Substitutions in a minibinder against 3-dehydroquinate synthase

The target is 3-dehydroquinate synthase from Cytophagales.

Target sequence: MNPLYIGTNILPQLADFLKNRAFSKIAILLDENTLLHCYPQLKPYLPAHHLIQIKSGEAHKTLATCETIWQQMTDLNLDRWSVLVNLGGGVIGDMGGFCAAVFKRGLYFVQVPTTLLAQVDASVGGKTGIDFHGLKNHLGVYKEPQAVFINPDFLKTLPQRELKSGYAEIIKHWLIADAATFEQQRFVGLFTENWEQLIRQSVTIKSEVVSADPLEGGYRKVLNFGHTVGHAVESYLLAKPGSEVLHGEAVAVGMLCEGWLSKEKGLLTEEELSKIEVFIFSVYDKVNLAFDDLKPIVQLALQDKKNTNATINCTLLQGIGKAVYDQPVTLPEIEASLRYYNLL

Starting binder sequence: MSLTLEEYLEIFEVETEEEFKKKRKLLFDNPEIYYKWKKARIKKQIKKLEGSDDKEKIKELKKYYESIDLEEIREKYEEVMKKKKEVLEFWKKN

Predicted starting complex, target first:
Amino acid sequence: MNPLYIGTNILPQLADFLKNRAFSKIAILLDENTLLHCYPQLKPYLPAHHLIQIKSGEAHKTLATCETIWQQMTDLNLDRWSVLVNLGGGVIGDMGGFCAAVFKRGLYFVQVPTTLLAQVDASVGGKTGIDFHGLKNHLGVYKEPQAVFINPDFLKTLPQRELKSGYAEIIKHWLIADAATFEQQRFVGLFTENWEQLIRQSVTIKSEVVSADPLEGGYRKVLNFGHTVGHAVESYLLAKPGSEVLHGEAVAVGMLCEGWLSKEKGLLTEEELSKIEVFIFSVYDKVNLAFDDLKPIVQLALQDKKNTNATINCTLLQGIGKAVYDQPVTLPEIEASLRYYNLL
Amino acid sequence: MSLTLEEYLEIFEVETEEEFKKKRKLLFDNPEIYYKWKKARIKKQIKKLEGSDDKEKIKELKKYYESIDLEEIREKYEEVMKKKKEVLEFWKKN
């Protein structure tokens, strides 16, 4: 089990980790945003190191960008005792992990996630990867980092929209595994005074689920709550110019739709669904879907799941705080859930 | 059983979907308004089911209807709204 550190005083611990492991060379992978907002906080603590800079954004999560990273790693003469420190969100973390796992058949890497989404979701589970021909995360490997260092202070410069995006994964963790925290936090929302505690709770939930089912053969599928409809909405809107949403904005749609499906199947009460509705819309704006958008979204949900008989296996809630995976849902039921959302 | 667009328009006393969309934000900015609307929805659902044999569903809906205490909801969410305003004012200054 590789170490995971969470805290507002984590940077001296990162410094000690890098100094005490006798790494041959240290390279920091970052983008223009983390160079500006995060690296200055790290720089005073870091031993001698090199920078590898890429452009930010999912559009650059590609094999072509990996080639430029590998070229810089080659020019710096990194070897299997060198370490790549991935200072960034999910794009940097996934791509940097992939590059480290491949370069010279593997060298060390450390994750330093800078977005809420990366801190609670992307940093756990050892998945690395890149996009391929518009297919998200289509190429990748499973490889655990040497360590993960989660500094909640990086959230202070994170735009509120990005903070909301990561918060959706925290809400998901409550809905699938922690009813008590959901009940407390639904009165507080984004105005929490203790992001570190919420991040620790979320990371613990995900780590326990991943440890019980590391290859997603069964129980780990509960983490997909909100993601069947959510991914279809996200993919559909990405393809419409000017309509794209962030991951967590789409997951918020998906959690409402899949919560409604849970209620229709008798697994969730109407009272419980109402609590989720009020809370989600206290945090997220409504995503505008035209009624002509719904059938294309349903088709994307079918394609993403590779189902052959017009049913889709979903994760649904069995009361707030518990989820059940592999619940069959028909395409008309998915469409009905989107009509439900559209009329909220 | 979800409400139709016509039922939404009636509850909000508006004539068009566009007018409803402008007013729907009130549902989520003020939880008391949301739960008033929810009670009206439950009442209509009970009425639609009264001629049916689904007595257990009617019983569950009546129980949920009686459980919605609008004064308690107002009090709970007034504290949340006060905290939200305080934090937003802090962020404007910083």
């Amino acid at each position: 089990m590789n170490p995971l550190y969470i805290g507002t005083n984590i940077l001296p611990q990162l410094a000690d980790f890098l100094k005490n492991r006798a790494f041959s060379k240290i390279a920091i992978l970052l983008d223009e945003n983390t160079l500006l907002h995060c690296y200055p906080q790290l720089k005073p603590y870091l031993p001698a190191h090199h920078l590898i800079q890429i452009k930010s954004g999912e559009a650059h999560k590609t094999l072509a960008t990996c080639e430029t990273i590998w070229q810089q790693m080659t020019d710096l003469n990194l070897d299997r005792w060198s370490v790549l420190v991935n200072l960034g969100g999910g794009v940097i973390g996934d791509m940097g992990g992939f590059c480290a796992a491949v370069f010279k058949r593997g060298l060390y890497f450390v994750q330093v996630p800078t977005t809420l989404l990366a801190q609670v979701d992307a940093s756990v589970g050892g998945k690395t990867g890149i996009d391929f021909h518009g297919l998200k995360n289509h190429l990748g490997v499973y490889k655990e980092p040497q360590a993960v260092f989660i500094n909640p202070d990086f959230l202070k410069t994170l735009p509120q929209r990005e903070l909301k995006s990561g918060y959706a994964e925290i809400i998901k963790h409550w809905l699938i595994a922690d009813a008590a925290t959901f009940e407390q936090q639904r009165f507080v929302g984004l105005f929490t005074e203790n992001w570190e505690q919420l991040i620790r709770q979320s990371v613990t939930i995900k780590s326990e689920v991943v440890s019980a089912d590391p290859l997603e053969g069964g129980y780990r599928k509960v983490l997909n709550f909100g993601h069947t409809v959510g991914h279809a909405v996200e993919s559909y809107l990405l393809a419409k110019p000017g309509s794209e949403v962030l991951h967590g904005e789409a997951v918020a749609v998906g959690m409402l739709c899949e919560g409604w499906l849970s209620k229709e199947k008798g697994l969730l009460t109407e009272e419980e669904l109402s609590k989720i509705e009020v809370f989600i819309f206290s945090v997220y704006d409504k995503v505008n879907l035209a009624f002509d958008d719904l059938k294309p979204i349903v088709q994307l949900a079918l394609q993403d799941k590779k189902n052959t008989n017009a049913t889709i296996n979903c994760t649904l809630l069995q009361g707030i705080g518990k989820a059940v995976y592999d619940q069959p849902v028909t395409l008309p039921e998915i469409e009905a859930s989107l009509r439900y959302y559209n009329l909220l | 059983m979800s409400l139709t667009l016509e039922e939404y328009l009636e509850i909000f006393e508006v004539e068009t979907e566009e007018e409803f969309k402008k007013k729907r934000k009130l549902l989520f900015d003020n939880p008391e308004i949301y739960y008033k609307w929810k009670k009206a929805r439950i009442k209509k659902q009970i009425k639609k089911l009264e001629g049916s044999d689904d007595k257990e569903k009617i019983k569950e809906l009546k129980k949920y209807y009686e459980s919605i205490d609008l004064e308690e909801i107002r009090e709970k969410y007034e504290e949340v709204m006060k905290k939200k305003k305080e934090v937003l004012e802090f962020w404007k200054k910083n």

All structures and binding outcomes described here come from computational prediction, and none has been measured.

1. There is reason to expect that R41H makes binding to the target weaker than in the starting design. The substitution, in the binder's third helix, trades a long, positively charged side chain for a shorter, mostly neutral ring. Neither version settles into a reliable position on the target, so there are no contacts to explain the difference. The starting design remains the best design so far.

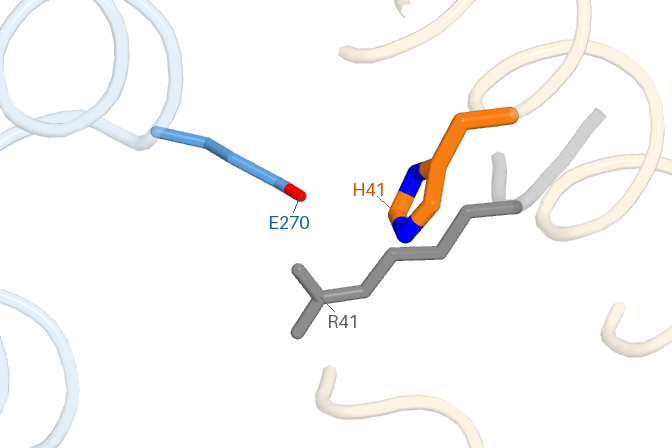
R41H near the target's Glu270, with the old side chain in gray, the new one in orange and the target residue in blue. In every panel, a dashed line is a polar contact in that particular model; the text counts only contacts that most of the models share.

2. With F20M, the binder is predicted to hold the target far more firmly. This mutant has a well-defined placement, which the starting design lacks, yet Met20, in the second helix, only grazes the target's Leu343. So light a touch hardly explains the gain. Perhaps the flexible methionine lets the binder's helices settle differently than the rigid phenylalanine ring does. The F20M mutant becomes the best design so far.

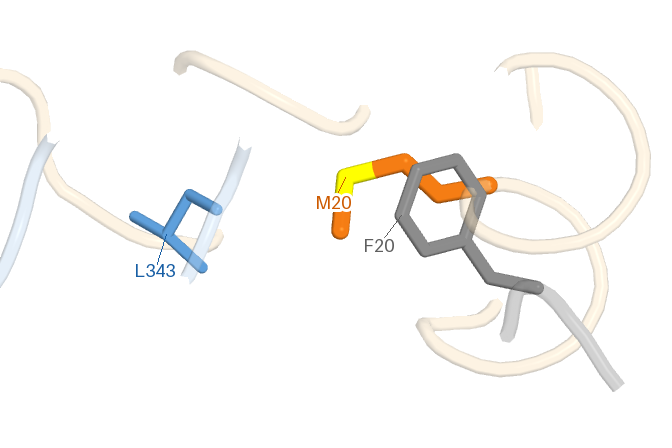
F20M beside the target's Leu343.

3. If V80F is made on top of F20M, the binder is expected to bind much worse. Val80, in the fifth helix, rests against the target's Phe187 and Val188, and with phenylalanine there the model cannot place the binder with any certainty. Both side chains suit a hydrophobic patch, so the difficulty may be fitting a larger one into this particular arrangement. Val80 stays.

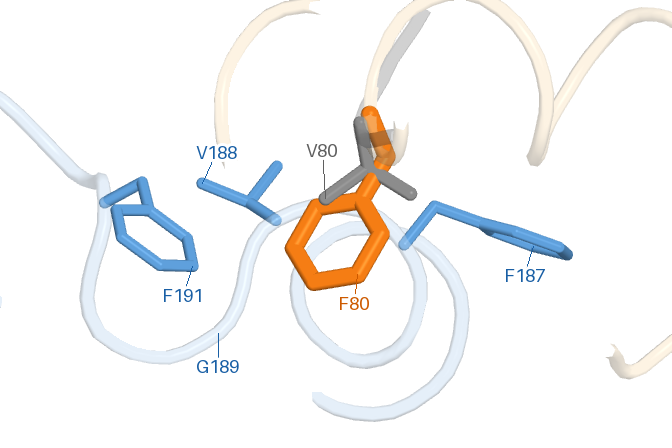
V80F with the target's Phe187, Val188, Gly189 and Phe191.

4. There is reason to expect that K38R weakens binding greatly. Lys38, in the binder's third helix, lies against the target's Glu270, forms a salt bridge with it and hydrogen-bonds to Ser274. Arginine keeps the positive charge, but the mutant has no dependable binding mode. Charge alone is apparently not enough, and the broad guanidinium group may fit less well than lysine's compact amine. Lys38 is retained.

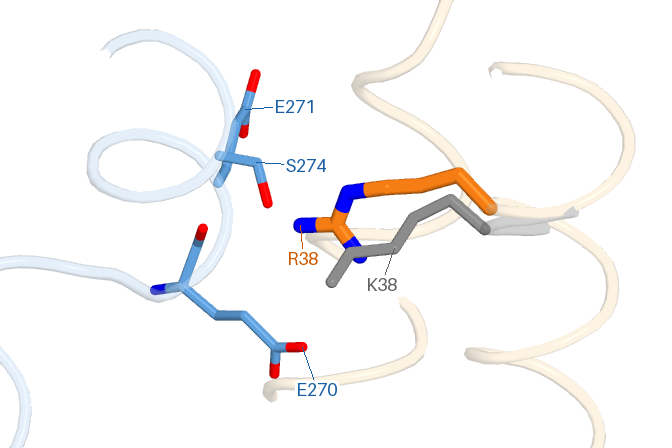
K38R laid onto the earlier design's pose, with the target's Glu270, Glu271 and Ser274.

5. With Q45K, the modelled binder holds the target far less firmly. Gln45, further along the third helix, makes only glancing contact with the target's Glu270. A lysine might seem a natural partner for that carboxylate, but the mutant's position on the target becomes uncertain. The original contact is too slight to explain this, and the substitution is dropped.

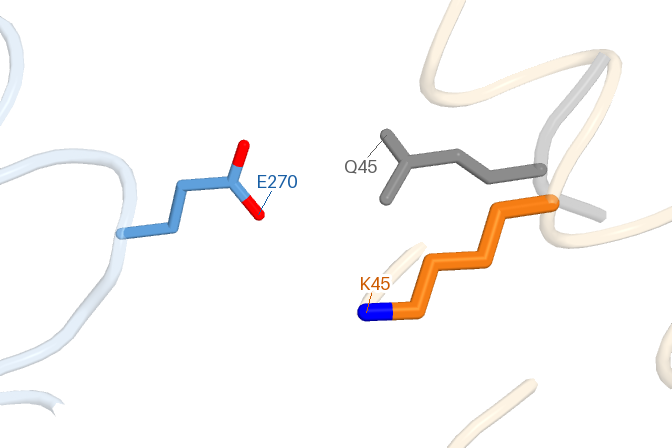
Q45K laid onto the earlier design's pose, near the target's Glu270.

6. If Y34Q is made, the prediction is that the binder binds much worse. Tyr34, also in the third helix, packs its ring against the target's Val278. With glutamine, no clear docking arrangement emerges. A flexible polar amide is plausibly a poor replacement for a broad aromatic face over a hydrophobic side chain, and Tyr34 stays.

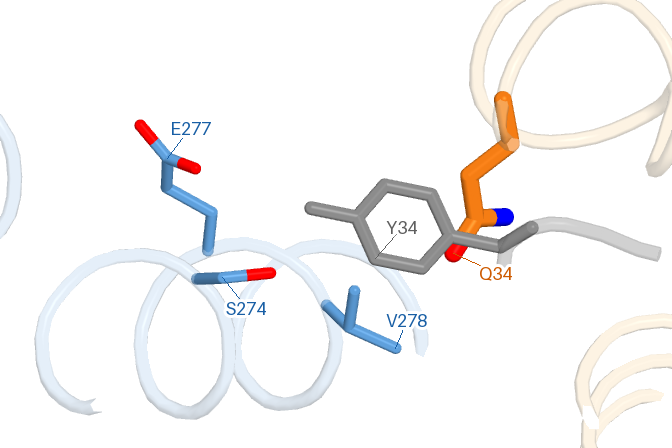
Y34Q with the target's Ser274, Glu277 and Val278.

7. Y35Q can be expected to make binding far weaker. The binder's Tyr35 only brushes the target's Arg186, Lys275 and Val278, yet the glutamine mutant loses its defined place on the surface. Those light contacts explain little, though the ring could also be supporting the binder's own packing. The best design so far is unchanged.

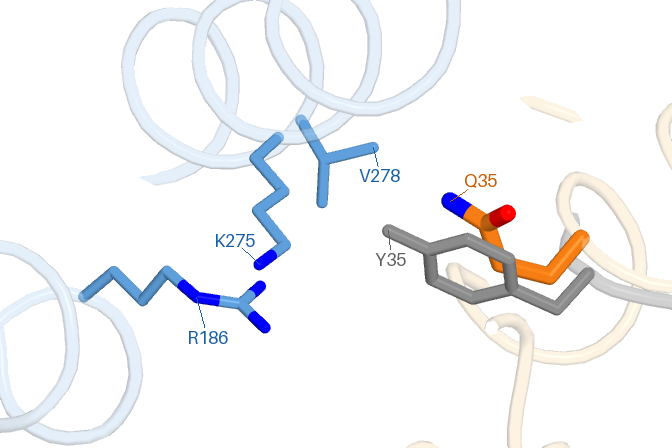
Y35Q laid onto the earlier design's pose, with the target's Arg186, Lys275 and Val278.

8. With Y34A, the binder's predicted hold on the target is much looser. Alanine removes the ring that covers the target's Val278, and the placement again becomes unreliable. Since a small nonpolar residue fares poorly here just as glutamine does, the likelier problem in both mutants is the missing aromatic surface rather than added polarity. The tyrosine is kept.

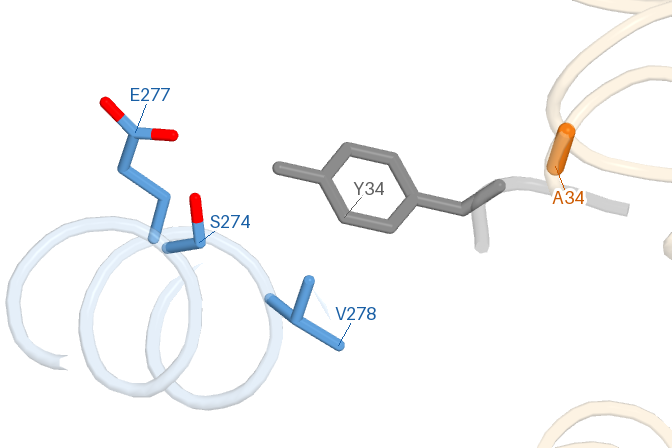
Y34A laid onto the earlier design's pose, with the target's Ser274, Glu277 and Val278.

9. If K38E is made, the binder is computed to bind far worse. The substitution puts a negative charge where Lys38 pairs with the target's Glu270 and hydrogen-bonds to Ser274, and no convincing complex results. Repulsion from Glu270 is a reasonable inference. Taken with K38R, this suggests that the site needs both the charge and the shape of lysine, which stays.

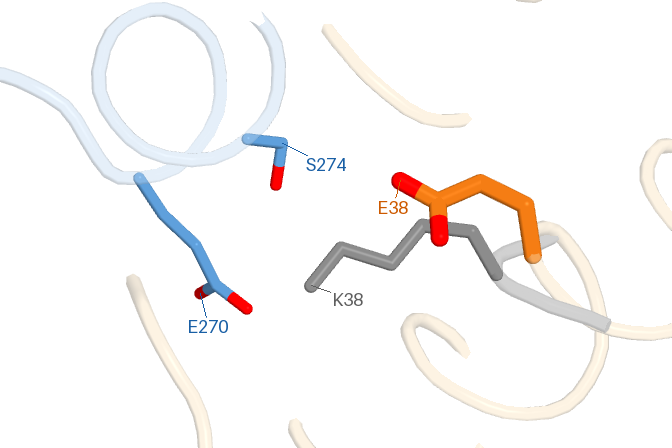
K38E laid onto the earlier design's pose, with the target's Glu270 and Ser274.

10. There is reason to expect that Y64L makes binding much weaker. Tyr64, in the binder's fourth helix, lies across the target's Glu270 and Glu271 and hydrogen-bonds to Ser274. The leucine mutant cannot be docked with confidence. Leucine has neither the flat ring nor the hydroxyl, and either could matter on this polar stretch of helix. Tyr64 remains.

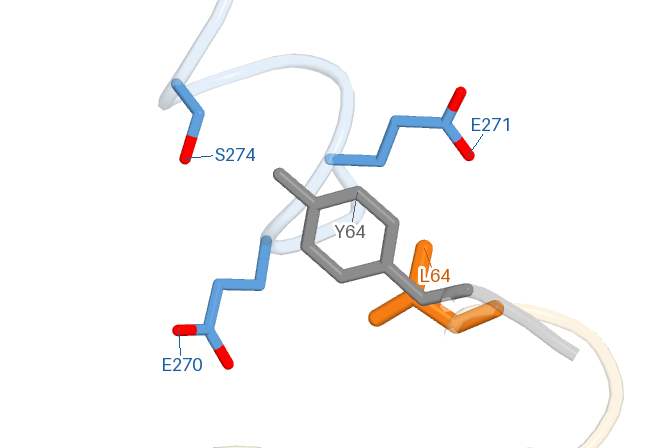
Y64L laid onto the earlier design's pose, with the target's Glu270, Glu271 and Ser274.

11. With F28V, the binder is predicted to grip the target far less firmly. Phe28, in the second helix, nestles against the target's Phe281 and its C-terminal Leu344, whereas the valine mutant finds no settled position. Valine is hydrophobic too, but it is probably too short to span these residues, and its branched side chain is less favorable in a helix. The substitution is not carried forward.

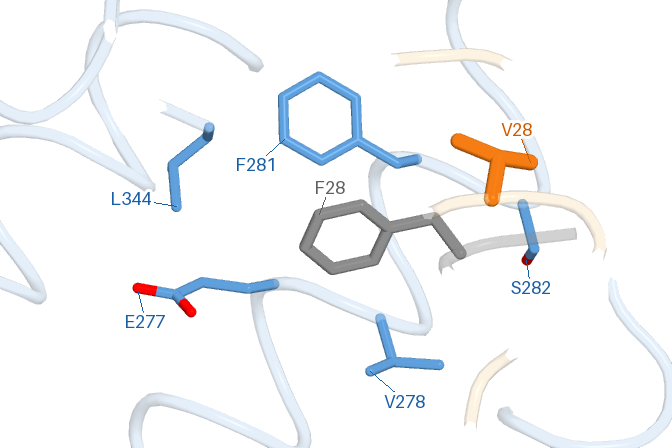
F28V with the target's Glu277, Val278, Phe281, Ser282 and Leu344.

12. If L61F is made, the binder should bind much worse, according to the prediction. Leu61, in the fourth helix, just reaches the target's Glu270, and with phenylalanine the binding mode is no longer defined. The ring might crowd its neighbors, but such a marginal contact gives no firm explanation. Leu61 stays.

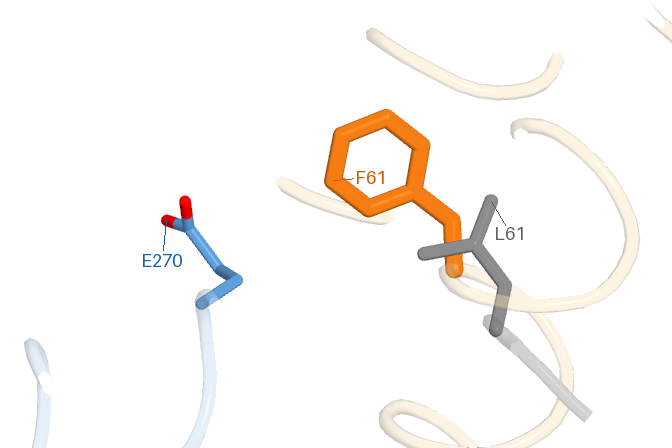
L61F near the target's Glu270.

13. Y77F is expected to weaken binding sharply. Tyr77, in the binder's fifth helix, sits against the target's Phe187 and hydrogen-bonds to Arg186. Phenylalanine keeps the ring and removes only the hydroxyl, yet the mutant's placement becomes doubtful, which points to the hydrogen bond as important. Still, so many different substitutions unsettle this complex that it may simply be marginal to begin with. The F20M mutant remains the best design so far.

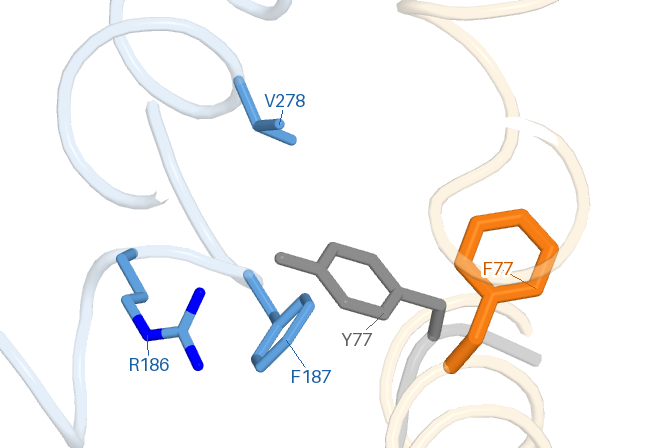
Y77F with the target's Arg186, Phe187 and Val278.

14. With W37F, the modelled binder holds the target more firmly. Neither tryptophan nor phenylalanine at this position in the third helix makes lasting contact with the target, so the gain appears to be indirect. The smaller ring may alter packing within the binder and thereby the presentation of neighbors such as Tyr34 and Lys38. The mutant carrying F20M and W37F becomes the best design so far.

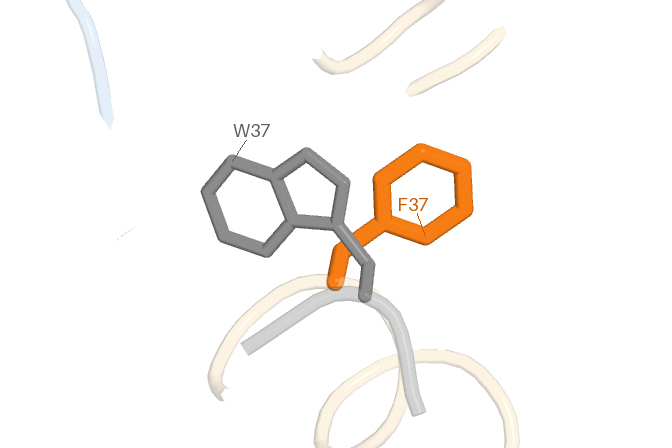
W37F with the old binder laid onto the new pose, where no target residue is close enough to be drawn.

15. If R24Y is made, the binder is predicted to bind far worse. Arg24, in the second helix, packs against the target's Lys286 and Leu344 and hydrogen-bonds to the Leu344 backbone. Tyrosine would remove the close approach of like charges at Lys286, but it leaves the binder without a reliable placement. Arginine's reach and hydrogen bonding at the target's C terminus seem to outweigh that repulsion, and Arg24 stays.

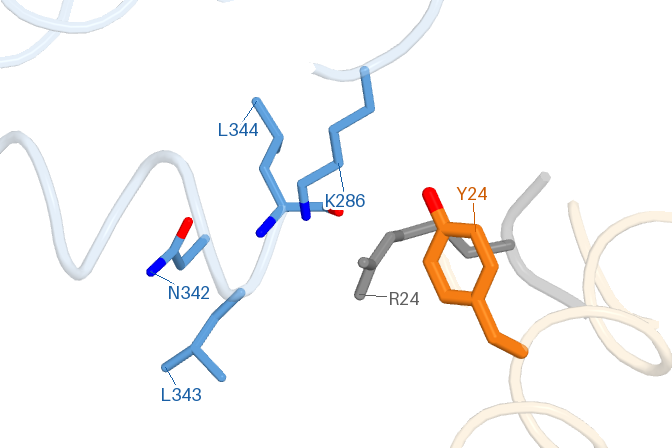
R24Y laid onto the earlier design's pose, with the target's Lys286, Asn342, Leu343 and Leu344.

16. There is reason to expect that V80F, now added to F20M and W37F, makes binding stronger. In this background Val80 packs only against the target's Phe187, while Phe80 also reaches Val188, Phe191 and Ser282. The wider hydrophobic coverage plausibly outweighs a contact lost between the binder's Tyr77 and the target's Val278. This mutant differs from the much weaker prediction of mutant 3 only by W37F, so the benefit of Phe80 depends on residue 37, perhaps through a shift in how the helices sit. V80F is kept.

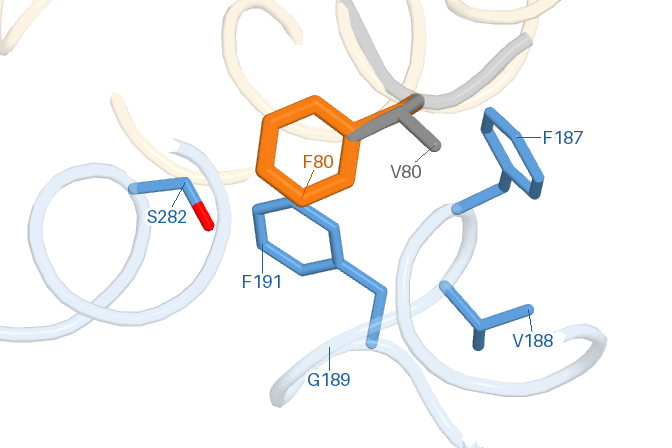
V80F with the target's Phe187, Val188, Gly189, Phe191 and Ser282.

The best design overall carries F20M, W37F and V80F. It has a confidently modelled interface and is predicted to bind far better than the starting design.

Final binder sequence: MSLTLEEYLEIFEVETEEEMKKKRKLLFDNPEIYYKFKKARIKKQIKKLEGSDDKEKIKELKKYYESIDLEEIREKYEEFMKKKKEVLEFWKKN

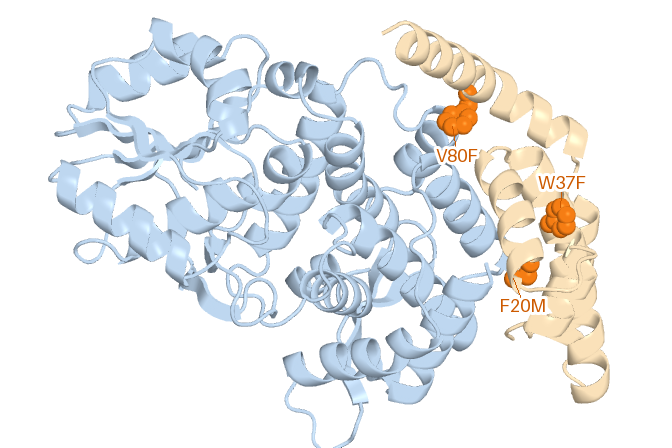
The whole final complex, with the target in pale blue, the binder in pale orange and the side chains that differ from the start as orange spheres.

For this target, the predictions favor aromatic side chains over its hydrophobic patches. The binder's Phe28 covers the target's Phe281, and Tyr34 and Tyr35 cover Val278. Phe80 lies against the target's Phe187, Val188 and Phe191, with Tyr77 alongside, packing on Phe187 and hydrogen-bonding to Arg186. The binder's Leu5 and Tyr8 against Leu343, and Val87 against Phe191, extend this coverage, though they are untested.

The polar parts of the site appear to want specific partners. Lysine is favored at binder position 38, where it pairs with the target's Glu270 and Glu277 and hydrogen-bonds to Ser274. Tyr64 also bonds to Ser274, and Arg41 forms a salt bridge with Glu277 in the final model. At position 24, arginine bonds to the backbone of the target's Asn342, Leu343 and Leu344.

The predictions argue against shrinking the interface aromatics, removing Tyr77's hydroxyl, replacing Lys38 even with arginine, or adding charge at 45 or bulk at 61 merely because the target is nearby. They favor methionine at 20 and phenylalanine at 37, which make little or no contact with the target, and they favor phenylalanine at 80 only once Phe37 is in place.